Researcher: A tyrosine near the end of this target, a response regulator from Spirosoma, sits among several hydrophobic side chains of our 78-residue minibinder.

The target sequence is MGNIQFCIYAVDDDEDDRYLIQEALKPYSDCSVTFFNDGESLLDDLLNSPEGKLPALILLDLDMPRVDGYKVLRTLKTNPNLNFIPILVLTATRSEETVHKAYRLGANTFMSKPSSFKEMTQLFQLMYTYWLKTVHIPNNP

The starting binder is MNRQEEGAKKFLDIFEKTIDSADVEETELKIFEEFIESLLYALEYQGGDYSPSKIALKESLEKLLEKAKKKRKELKAQ

Backbone model:
């Protein structure tokens, strides 16, 4: 197993989604994923994280009824210590209004949640290549 | 070439080859198009002045998006 270079945080409370995300990430031995049931637990972890222990990318599910994902976006993107972390928003439904609002609040990517493992794998290849290898500059020794 | 420019070239090379693949599927192209559109939306909402590397990235993403749309249209016509 190679060194973990990219820690991914995922806010998604659906066990089937979590399984698909984990399986889609298996080809990337330099990635790990940590799951959170809600936005509050994510924010608590990030606000209390030691320097240099922040995720390289956050996956945010906007479909969770108890969590205002827009509040999560606003909180992260108005905090100068956290606003550089890219946020990929996933949703089962999308409208022009929700897309516009997510981007206005600072989402870096807004995507329809894939319905199959094959589609999730295709999305994660794009996410890995672009957000982790292209735009994100890891703080590696 | 800095890391962002090198990464952008890698991204373009990989996904251009995917679009050109003989076995590319329509659903794969739909996800690719949505992903590229999402990146372009994000760049638009950043506002302000773009660096030369961001301008080059935006133009490259637009080119890839059009190529993917053309390929998907060709696949649907089959």
């Amino acid at each position: 197993m190679g060194n973990i270079q990219f820690c991914i945080y995922a806010v998604d409370d659906d066990e089937d989604d979590r399984y698909l995300i984990q399986e889609a990430l298996k080809p990337y031995s330099d990635c790990s994923v940590t799951f959170f049931n809600d936005g509050e637990s994510l924010l608590d972890d990030l606000l209390n994280s030691p320097e240099g222990k922040l995720p390289a990318l956050i996956l945010l599910d906007l479909d969770m009824p108890r969590v205002d994902g827009y509040k999560v976006l606003r909180t992260l993107k108005t905090n100068p210590n956290l606003n550089f972390i890219p946020i990929l928003v996933l949703t089962a439904t999308r409208s022009e209004e929700t897309v516009h609002k997510a981007y206005r609040l600072g989402a870096n990517t807004f995507m329809s949640k894939p319905s199959s493992f094959k589609e999730m794998t295709q999305l994660f290849q794009l996410m890995y290549t672009y957000w982790l290898k292209t735009v994100h500059i890891p703080n590696n020794p | 070439m800095n890391r962002q420019e090198e990464g952008a070239k890698k991204f373009l090379d990989i996904f251009e080859k995917t679009i050109d693949s003989a076995d590319v599927e329509e659903t794969e192209l739909k996800i690719f198009e949505e992903f590229i559109e999402s990146l372009l939306y994000a760049l638009e909402y950043q506002g302000g002045d773009y660096s030369p590397s961001k301008i080059a990235l935006k133009e490259s993403l637009e080119k890839l998006l059009e190529k993917a749309k053309k390929k998907r249209k060709e696949l649907k016509a089959q």

How do they meet?

Modeller: All structures and outcomes here come from a structural model, so they are plausible but untested predictions. That tyrosine is the target's Y130, contacted by the binder's F11, F35 and L39. The binder's second helix supplies most of the interface, including E34 against the target's R94 and Y45 against its H100. Every replacement is in the binder, and every residue we mention above position 78 is the target's.

Researcher: What does F11Y+E28L+Y45I do?

Modeller: The predicted effect is positive, making this the working design. On the first helix, Y11 keeps the ring contact with Y130, reaches L126 and T134, and hydrogen-bonds to T129, which a phenylalanine side chain cannot do. L28 rests against Q122, which glutamate only grazed. I45 keeps its neighbours but loses the hydrogen bond to H100. No single replacement can claim the gain.

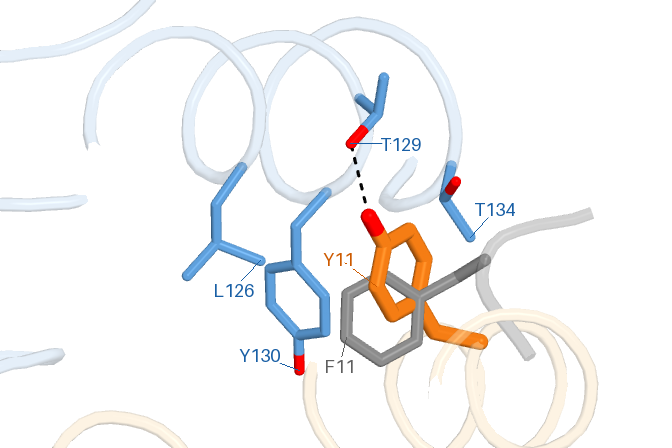
F11Y is shown with the old side chain gray, the new one orange, and the target's L126, T129, Y130 and T134 blue. Each close-up shows one of several predicted models, with close polar atoms joined by dashes; a bond that most other predictions lack is treated as absent in the text.

Researcher: From there, Q4W+A42Q+I45Q+Q46H?

Modeller: It is a poorer predicted binder. W4 lies against W131 and V135 but gives up glutamine's hydrogen bond to N108, which Q42 now bonds instead. Positions 45 and 46 lose steady contact with the stretch from H100 to A107, which may outweigh the additions.

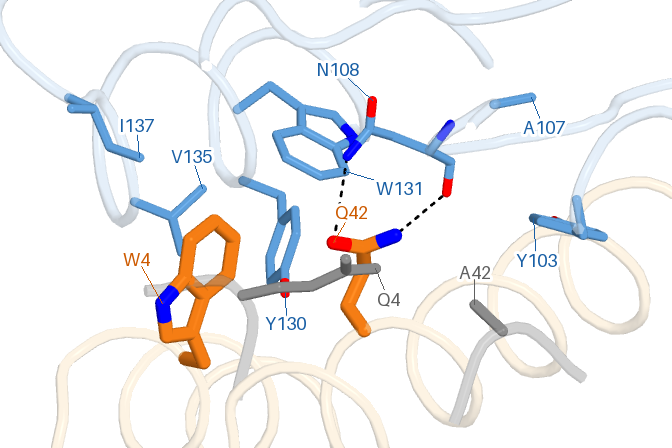
Q4W and A42Q are shown near the target's Y103, N108, W131 and V135.

Researcher: And R3H+Y11L+E25Y+E34T?

Modeller: The modelled interface deteriorates sharply. Salt bridges disappear between the loop residue E25 and K118, and between E34 and R94. T34, shorter and uncharged, also misses the hydrogen bonds to S112. L11 retains only Y130, and H3 loses arginine's contacts with H136 and P138.

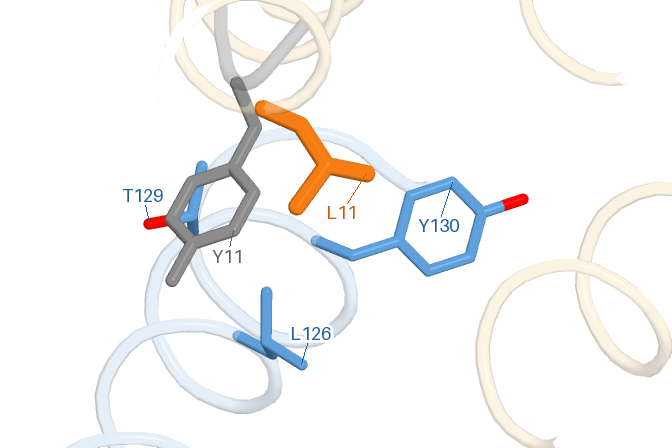
Y11L is shown by the target's L126, T129 and Y130, with the old binder laid onto the new pose.

Researcher: How about F35Y+A42G?

Modeller: It comes out far behind in the prediction, with no reliable placement of the binder. F35 normally sits among T109, M111, L126 and Y130, a largely nonpolar setting that may not suit a hydroxyl. Glycine removes alanine's contact with Y103 and tends to weaken helices.

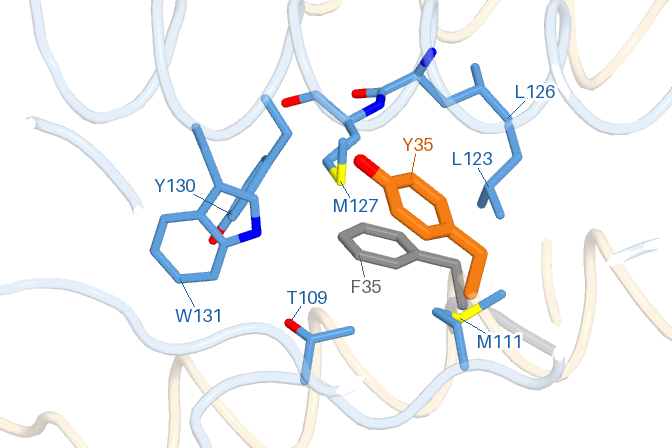
F35Y is shown among the target's T109, M111, L126 and Y130.

Researcher: What happens with A8F+T27D+F32L?

Modeller: This design is predicted to bind much worse. F8 hardly meets Y130, and the backbone hydrogen bond from position 8 is gone. D27 loses threonine's bond to Q122 and its contact with E119, perhaps through repulsion between like charges. L32 still touches L126, as phenylalanine did.

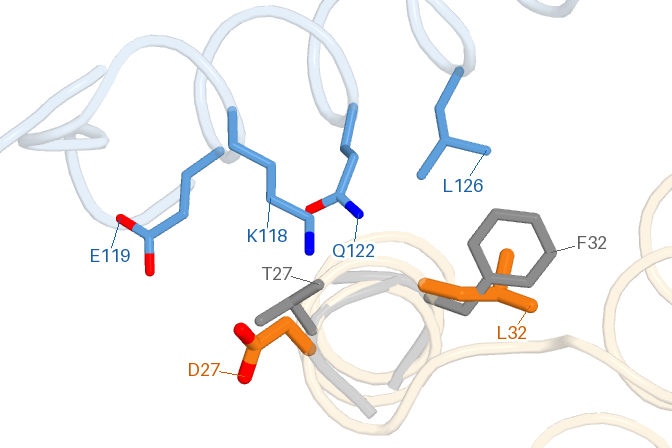
T27D and F32L are shown near the target's E119, Q122 and L126.

Researcher: And G7K+E34F+A42M+I45V?

Modeller: The predicted effect is strongly negative, and the binder finds no convincing position. Phenylalanine cannot reproduce E34's salt bridge or side-chain hydrogen bonds. K7 and M42 add bulk close to the target, while V45 shortens a contacting side chain, but without a dependable structure the cause stays open.

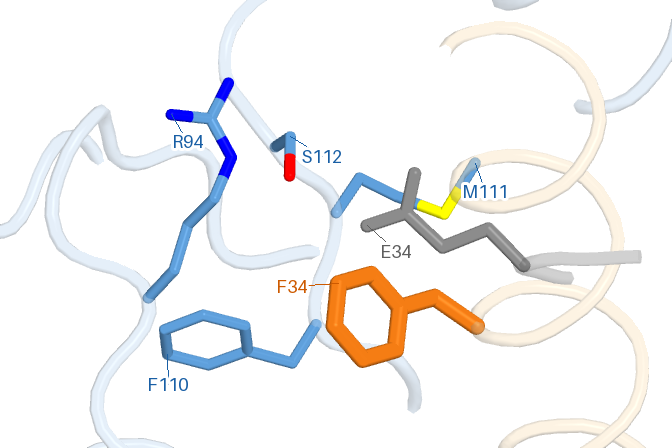
E34F is shown beside the target's R94, M111 and S112.

Researcher: What of G7N+T27S+I31V+E34Y?

Modeller: It is a much poorer predicted binder. Y34 preserves the contacts with M111 and S112, hydrogen bonds included, but loses the salt bridge to R94, suggesting that the charge matters. V31 keeps isoleucine's neighbours, S27 still bonds to Q122 but leaves E119, and N7 touches V135. The first helix also loses hydrogen bonds to N108 and Y130.

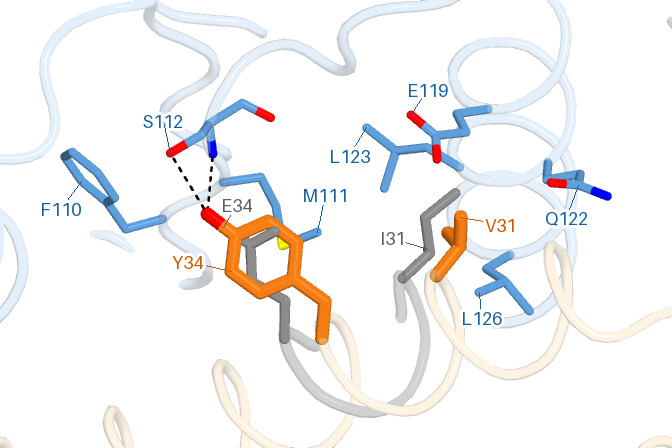
E34Y and I31V are shown near the target's M111, S112, Q122 and L123.

Researcher: How does Q4K+E25A+E34V+S38M fare?

Modeller: It falls far behind in the prediction, with no trustworthy arrangement of the complex. The acids that paired with K118 and R94 are both removed. So are Q4, which bonded to N108, and S38, which bonded to Y103 and the F110 backbone. Losing so much polar pairing is a plausible cause.

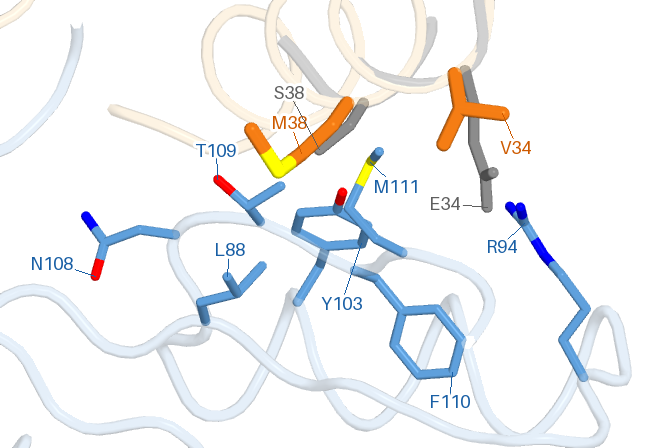
S38M and E34V are shown near the target's R94, Y103 and F110, with the variant laid onto the earlier design's pose.

Researcher: And K10E+A22P+S38Q+I45Y?

Modeller: The prediction is essentially unchanged, so the working design stays. Q38 keeps the hydrogen bonds to Y103 and lies against F110 instead of bonding to its backbone. Y45 regains the bond to H100, but E10 loses lysine's bond to H136, and Q46 lets go of the target backbone. P22 stays clear of the target. Gains and losses may cancel.

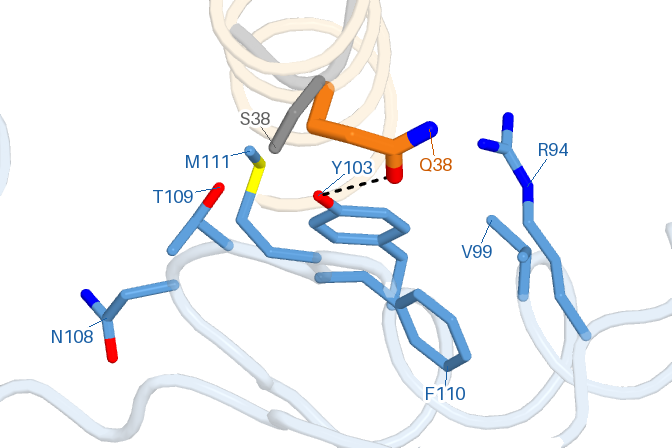
S38Q is shown beside the target's Y103, T109 and F110.

Researcher: What about A42Y+I45Y?

Modeller: The modelled interface improves, and both replacements enter the working design. Y42 reaches N108, where alanine touched Y103. Y45, the starting residue restored, covers H100, Y103 and R104 as isoleucine did and adds a hydrogen bond to H100. This end of the second helix seems to accommodate broad polar rings, although Q46 loses its bonds to the target backbone.

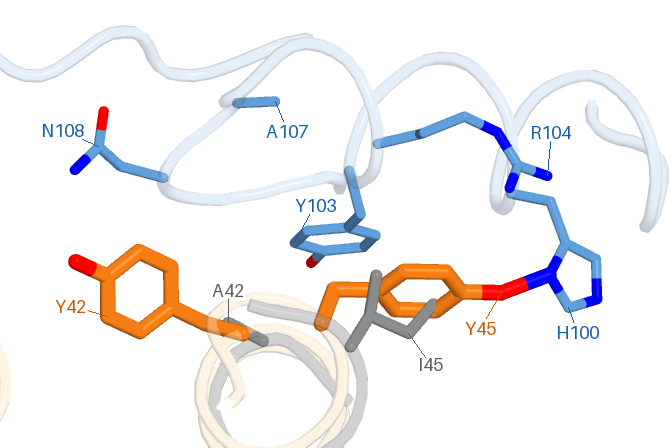
I45Y and A42Y are shown near the target's H100, Y103, R104 and N108.

Researcher: On that background, Y11W+F35Y?

Modeller: Predicted binding is far worse. W11 touches T129 and Y130 but loses L126, T134 and the hydrogen bond to T129. Y35 gains a bond to W131 while leaving M127 and Y130. Both designs containing F35Y fare badly, consistent with a preference for a nonpolar ring, though neither isolates it.

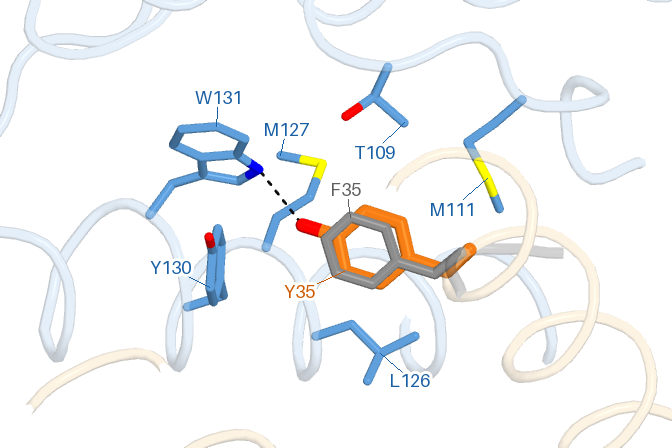
F35Y is shown among the target's M111, M127, Y130 and W131.

Researcher: And Q4M+Y11M+K71R?

Modeller: The predicted effect is negative. M4 loses glutamine's hydrogen bonds to N108 and its contact with W131. M11 still touches T129 and Y130, but covers less than tyrosine and no longer bonds to T129. Position 71, on the third helix, makes no lasting target contact either way, so the first helix probably explains the decline.

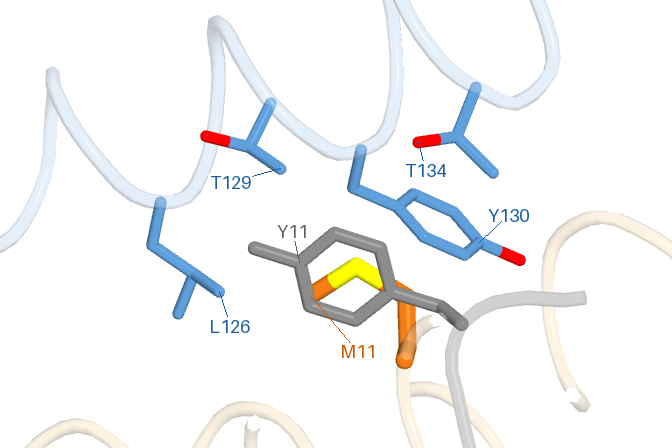
Y11M is shown by the target's L126, T129, Y130 and T134.

Researcher: What does R3N+E25W give?

Modeller: A much poorer predicted binder. W25 lies against K118 but loses both the salt bridge and the hydrogen bond to Q122. N3 only brushes the target's tail, where arginine rested on P138. Contact with K118 may be a weak substitute for matching its charge.

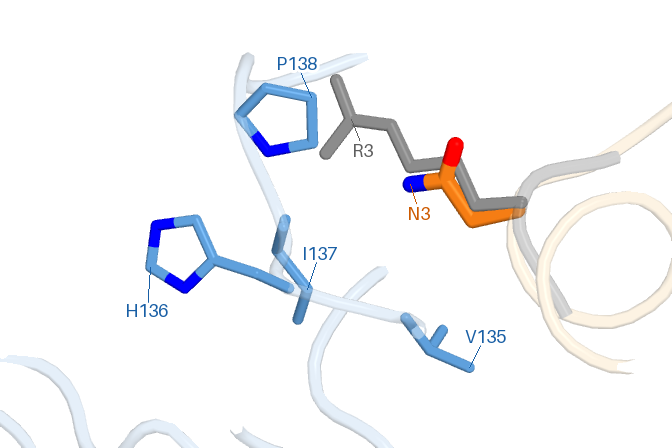
R3N is shown near the target's V135, I137 and P138.

Researcher: How about Q4I+F35M+Y45M?

Modeller: This design comes out behind in the prediction. I4 stays against N108 and W131 but cannot hydrogen-bond through its side chain. M35 trades T109 and M127 for W131, and M45 retains only R104, abandoning H100 and Y103. Flexible methionines may fit these surfaces less well than flat rings.

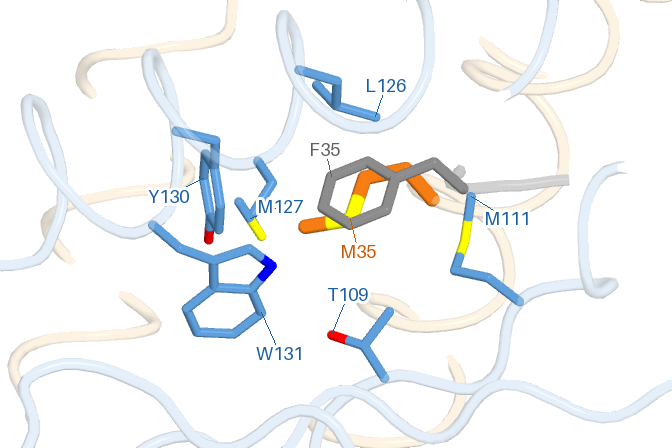
F35M is shown among the target's T109, M111, L126, M127 and W131.

Researcher: And R3W+F15Y+E25Y?

Modeller: The modelled interface deteriorates greatly. W3 finds a hydrophobic patch including F84, P86 and W131, Y15 reaches Y130, and Y25 still bonds to Q122. However, the K118 salt bridge goes, along with Y11's contact with L126 and a bond from S38 to Y103. The added aromatic contact apparently does not compensate.

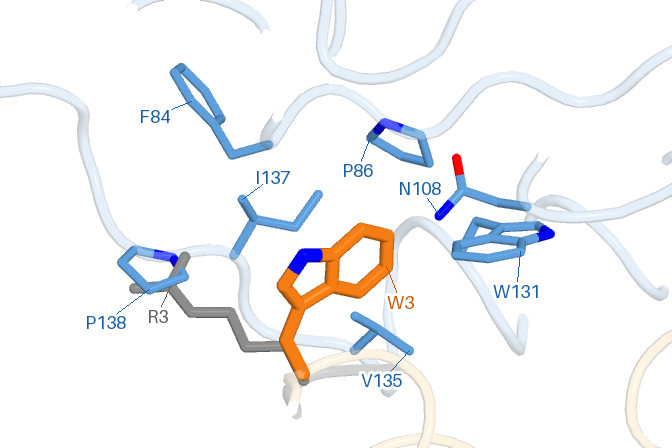
R3W is shown near the target's F84, P86, W131 and I137.

Researcher: What happens with R3D+T27K+E34K?

Modeller: The predicted effect is severely negative, and no credible docking emerges. K34 puts a positive charge where glutamate paired with R94, so repulsion is a reasonable suspicion. The other replacements alter residues that touched P138, E119 and Q122, and may contribute.

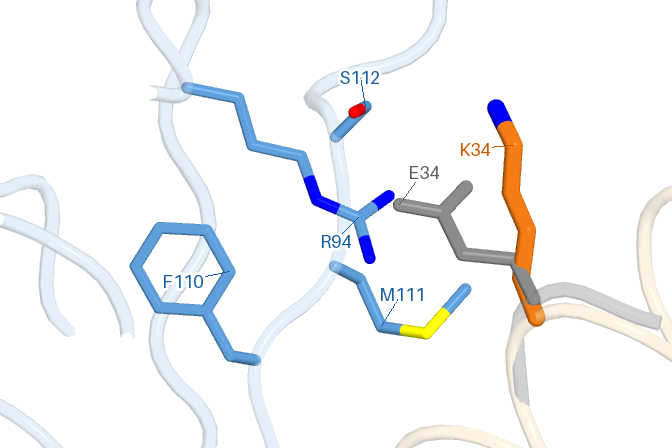
E34K is shown beside the target's R94, M111 and S112.

Researcher: And A8I+S38F+S53E?

Modeller: It is predicted to bind far worse. F38 lies against Y103, N108 and T109 but loses serine's hydrogen bonds. I8 touches Y130 without alanine's backbone bond, and E53 remains off the interface. The binder's E37 gains a salt bridge to R94 while Y41 and Y42 lose contacts, suggesting that the added bulk shifts the second helix.

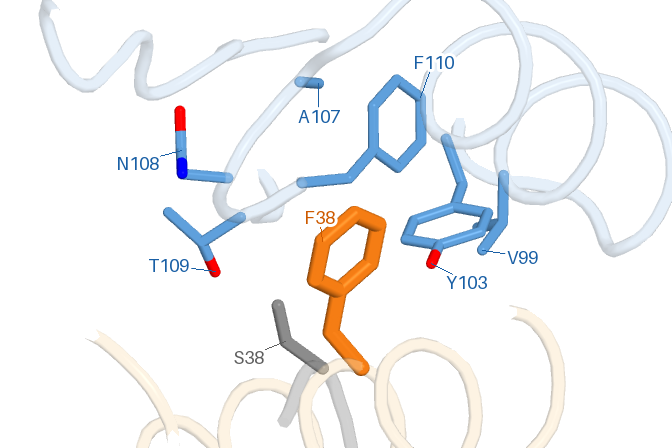
S38F is shown near the target's Y103, N108, T109 and F110.

Researcher: What about E6R+S38Q+Y41L+Q46H?

Modeller: This is a better predicted binder and becomes the working design. Q38 keeps serine's bonds to Y103 while resting against Y103 and F110. L41 stays on Y103, exchanging V99 for H100. H46 bonds to the Y103 backbone where glutamine had no steady contact, and Y42 now touches Y103 too. R6 merely grazes N140 and P141. A closer fit around Y103 may explain the gain, though S38Q and Q46H also appear in designs that do not improve.

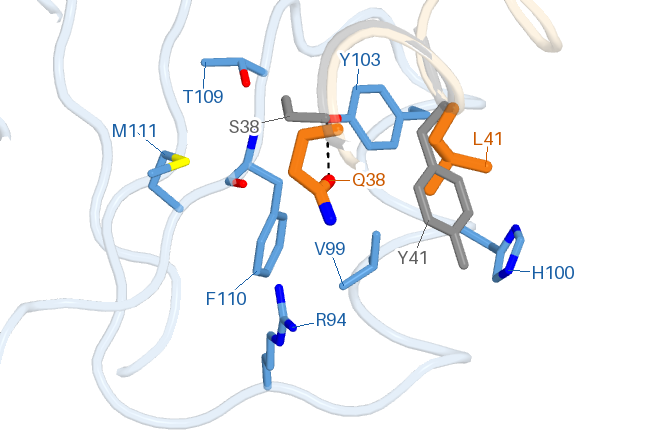
S38Q and Y41L are shown near the target's V99, H100, Y103 and F110.

Researcher: From there, Y11V+L28F+Y42D+Y45F?

Modeller: It comes out behind in the prediction. V11 loses L126, T134 and the bond to T129, although the binder's F15 gains contacts nearby. F45 keeps tyrosine's neighbours without bonding to H100. D42 bonds to N108 but leaves Y103, while F28 adds L126. The missing hydroxyls at 11 and 45 may be part of the cost.

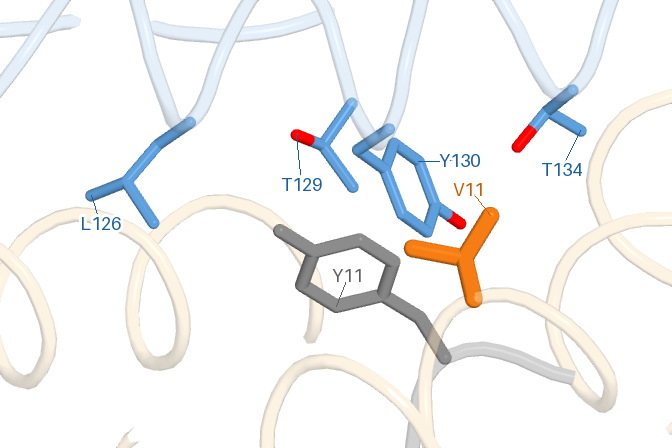
Y11V is shown by the target's L126, T129, Y130 and T134.

Researcher: Which design is best overall?

Modeller: The one carrying E6R+F11Y+E28L+S38Q+Y41L+A42Y+Q46H, with Y45 restored. It is predicted to bind far better than the start, with a confidently modelled interface.

Its sequence is MNRQERGAKKYLDIFEKTIDSADVEETLLKIFEEFIEQLLLYLEYHGGDYSPSKIALKESLEKLLEKAKKKRKELKAQ

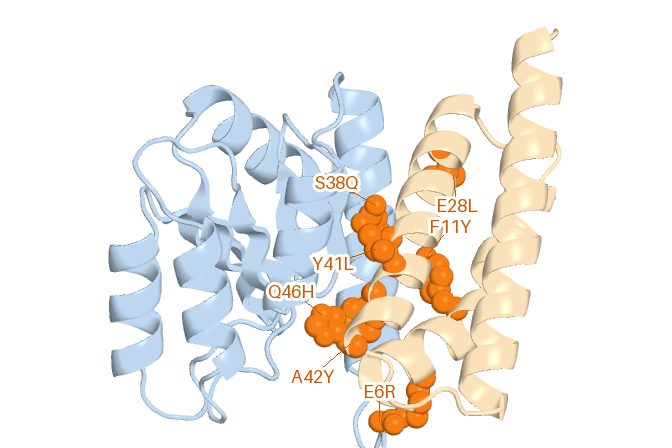
The whole final complex is shown with the target pale blue, the binder pale orange, and side chains that differ from the start as orange spheres.

Researcher: What does this target want from a binder?

Modeller: The predictions favor a hydrophobic centre with matched polar groups around it, though replacements always come in groups, so individual preferences are inferences. F35 supplies a nonpolar ring between M111, L126 and Y130, supported by I31, F32 and L39. Tyrosines at 11 and 45 combine broad contact with hydrogen bonds to T129 and H100. Glutamates at 25 and 34 pair with K118 and R94, while Q4 bonds to N108 and T27 to Q122. Around Y103, the favored combination is Q38, L41, Y42 and H46.

The predictions argue most consistently against replacing either of those glutamates, since every such design falls far behind, as does every design replacing R3. They also discourage replacing Y11 or F35, enlarging A8, and putting bulky nonpolar side chains at 38 or trading Q4's hydrogen bonds for hydrophobic contact.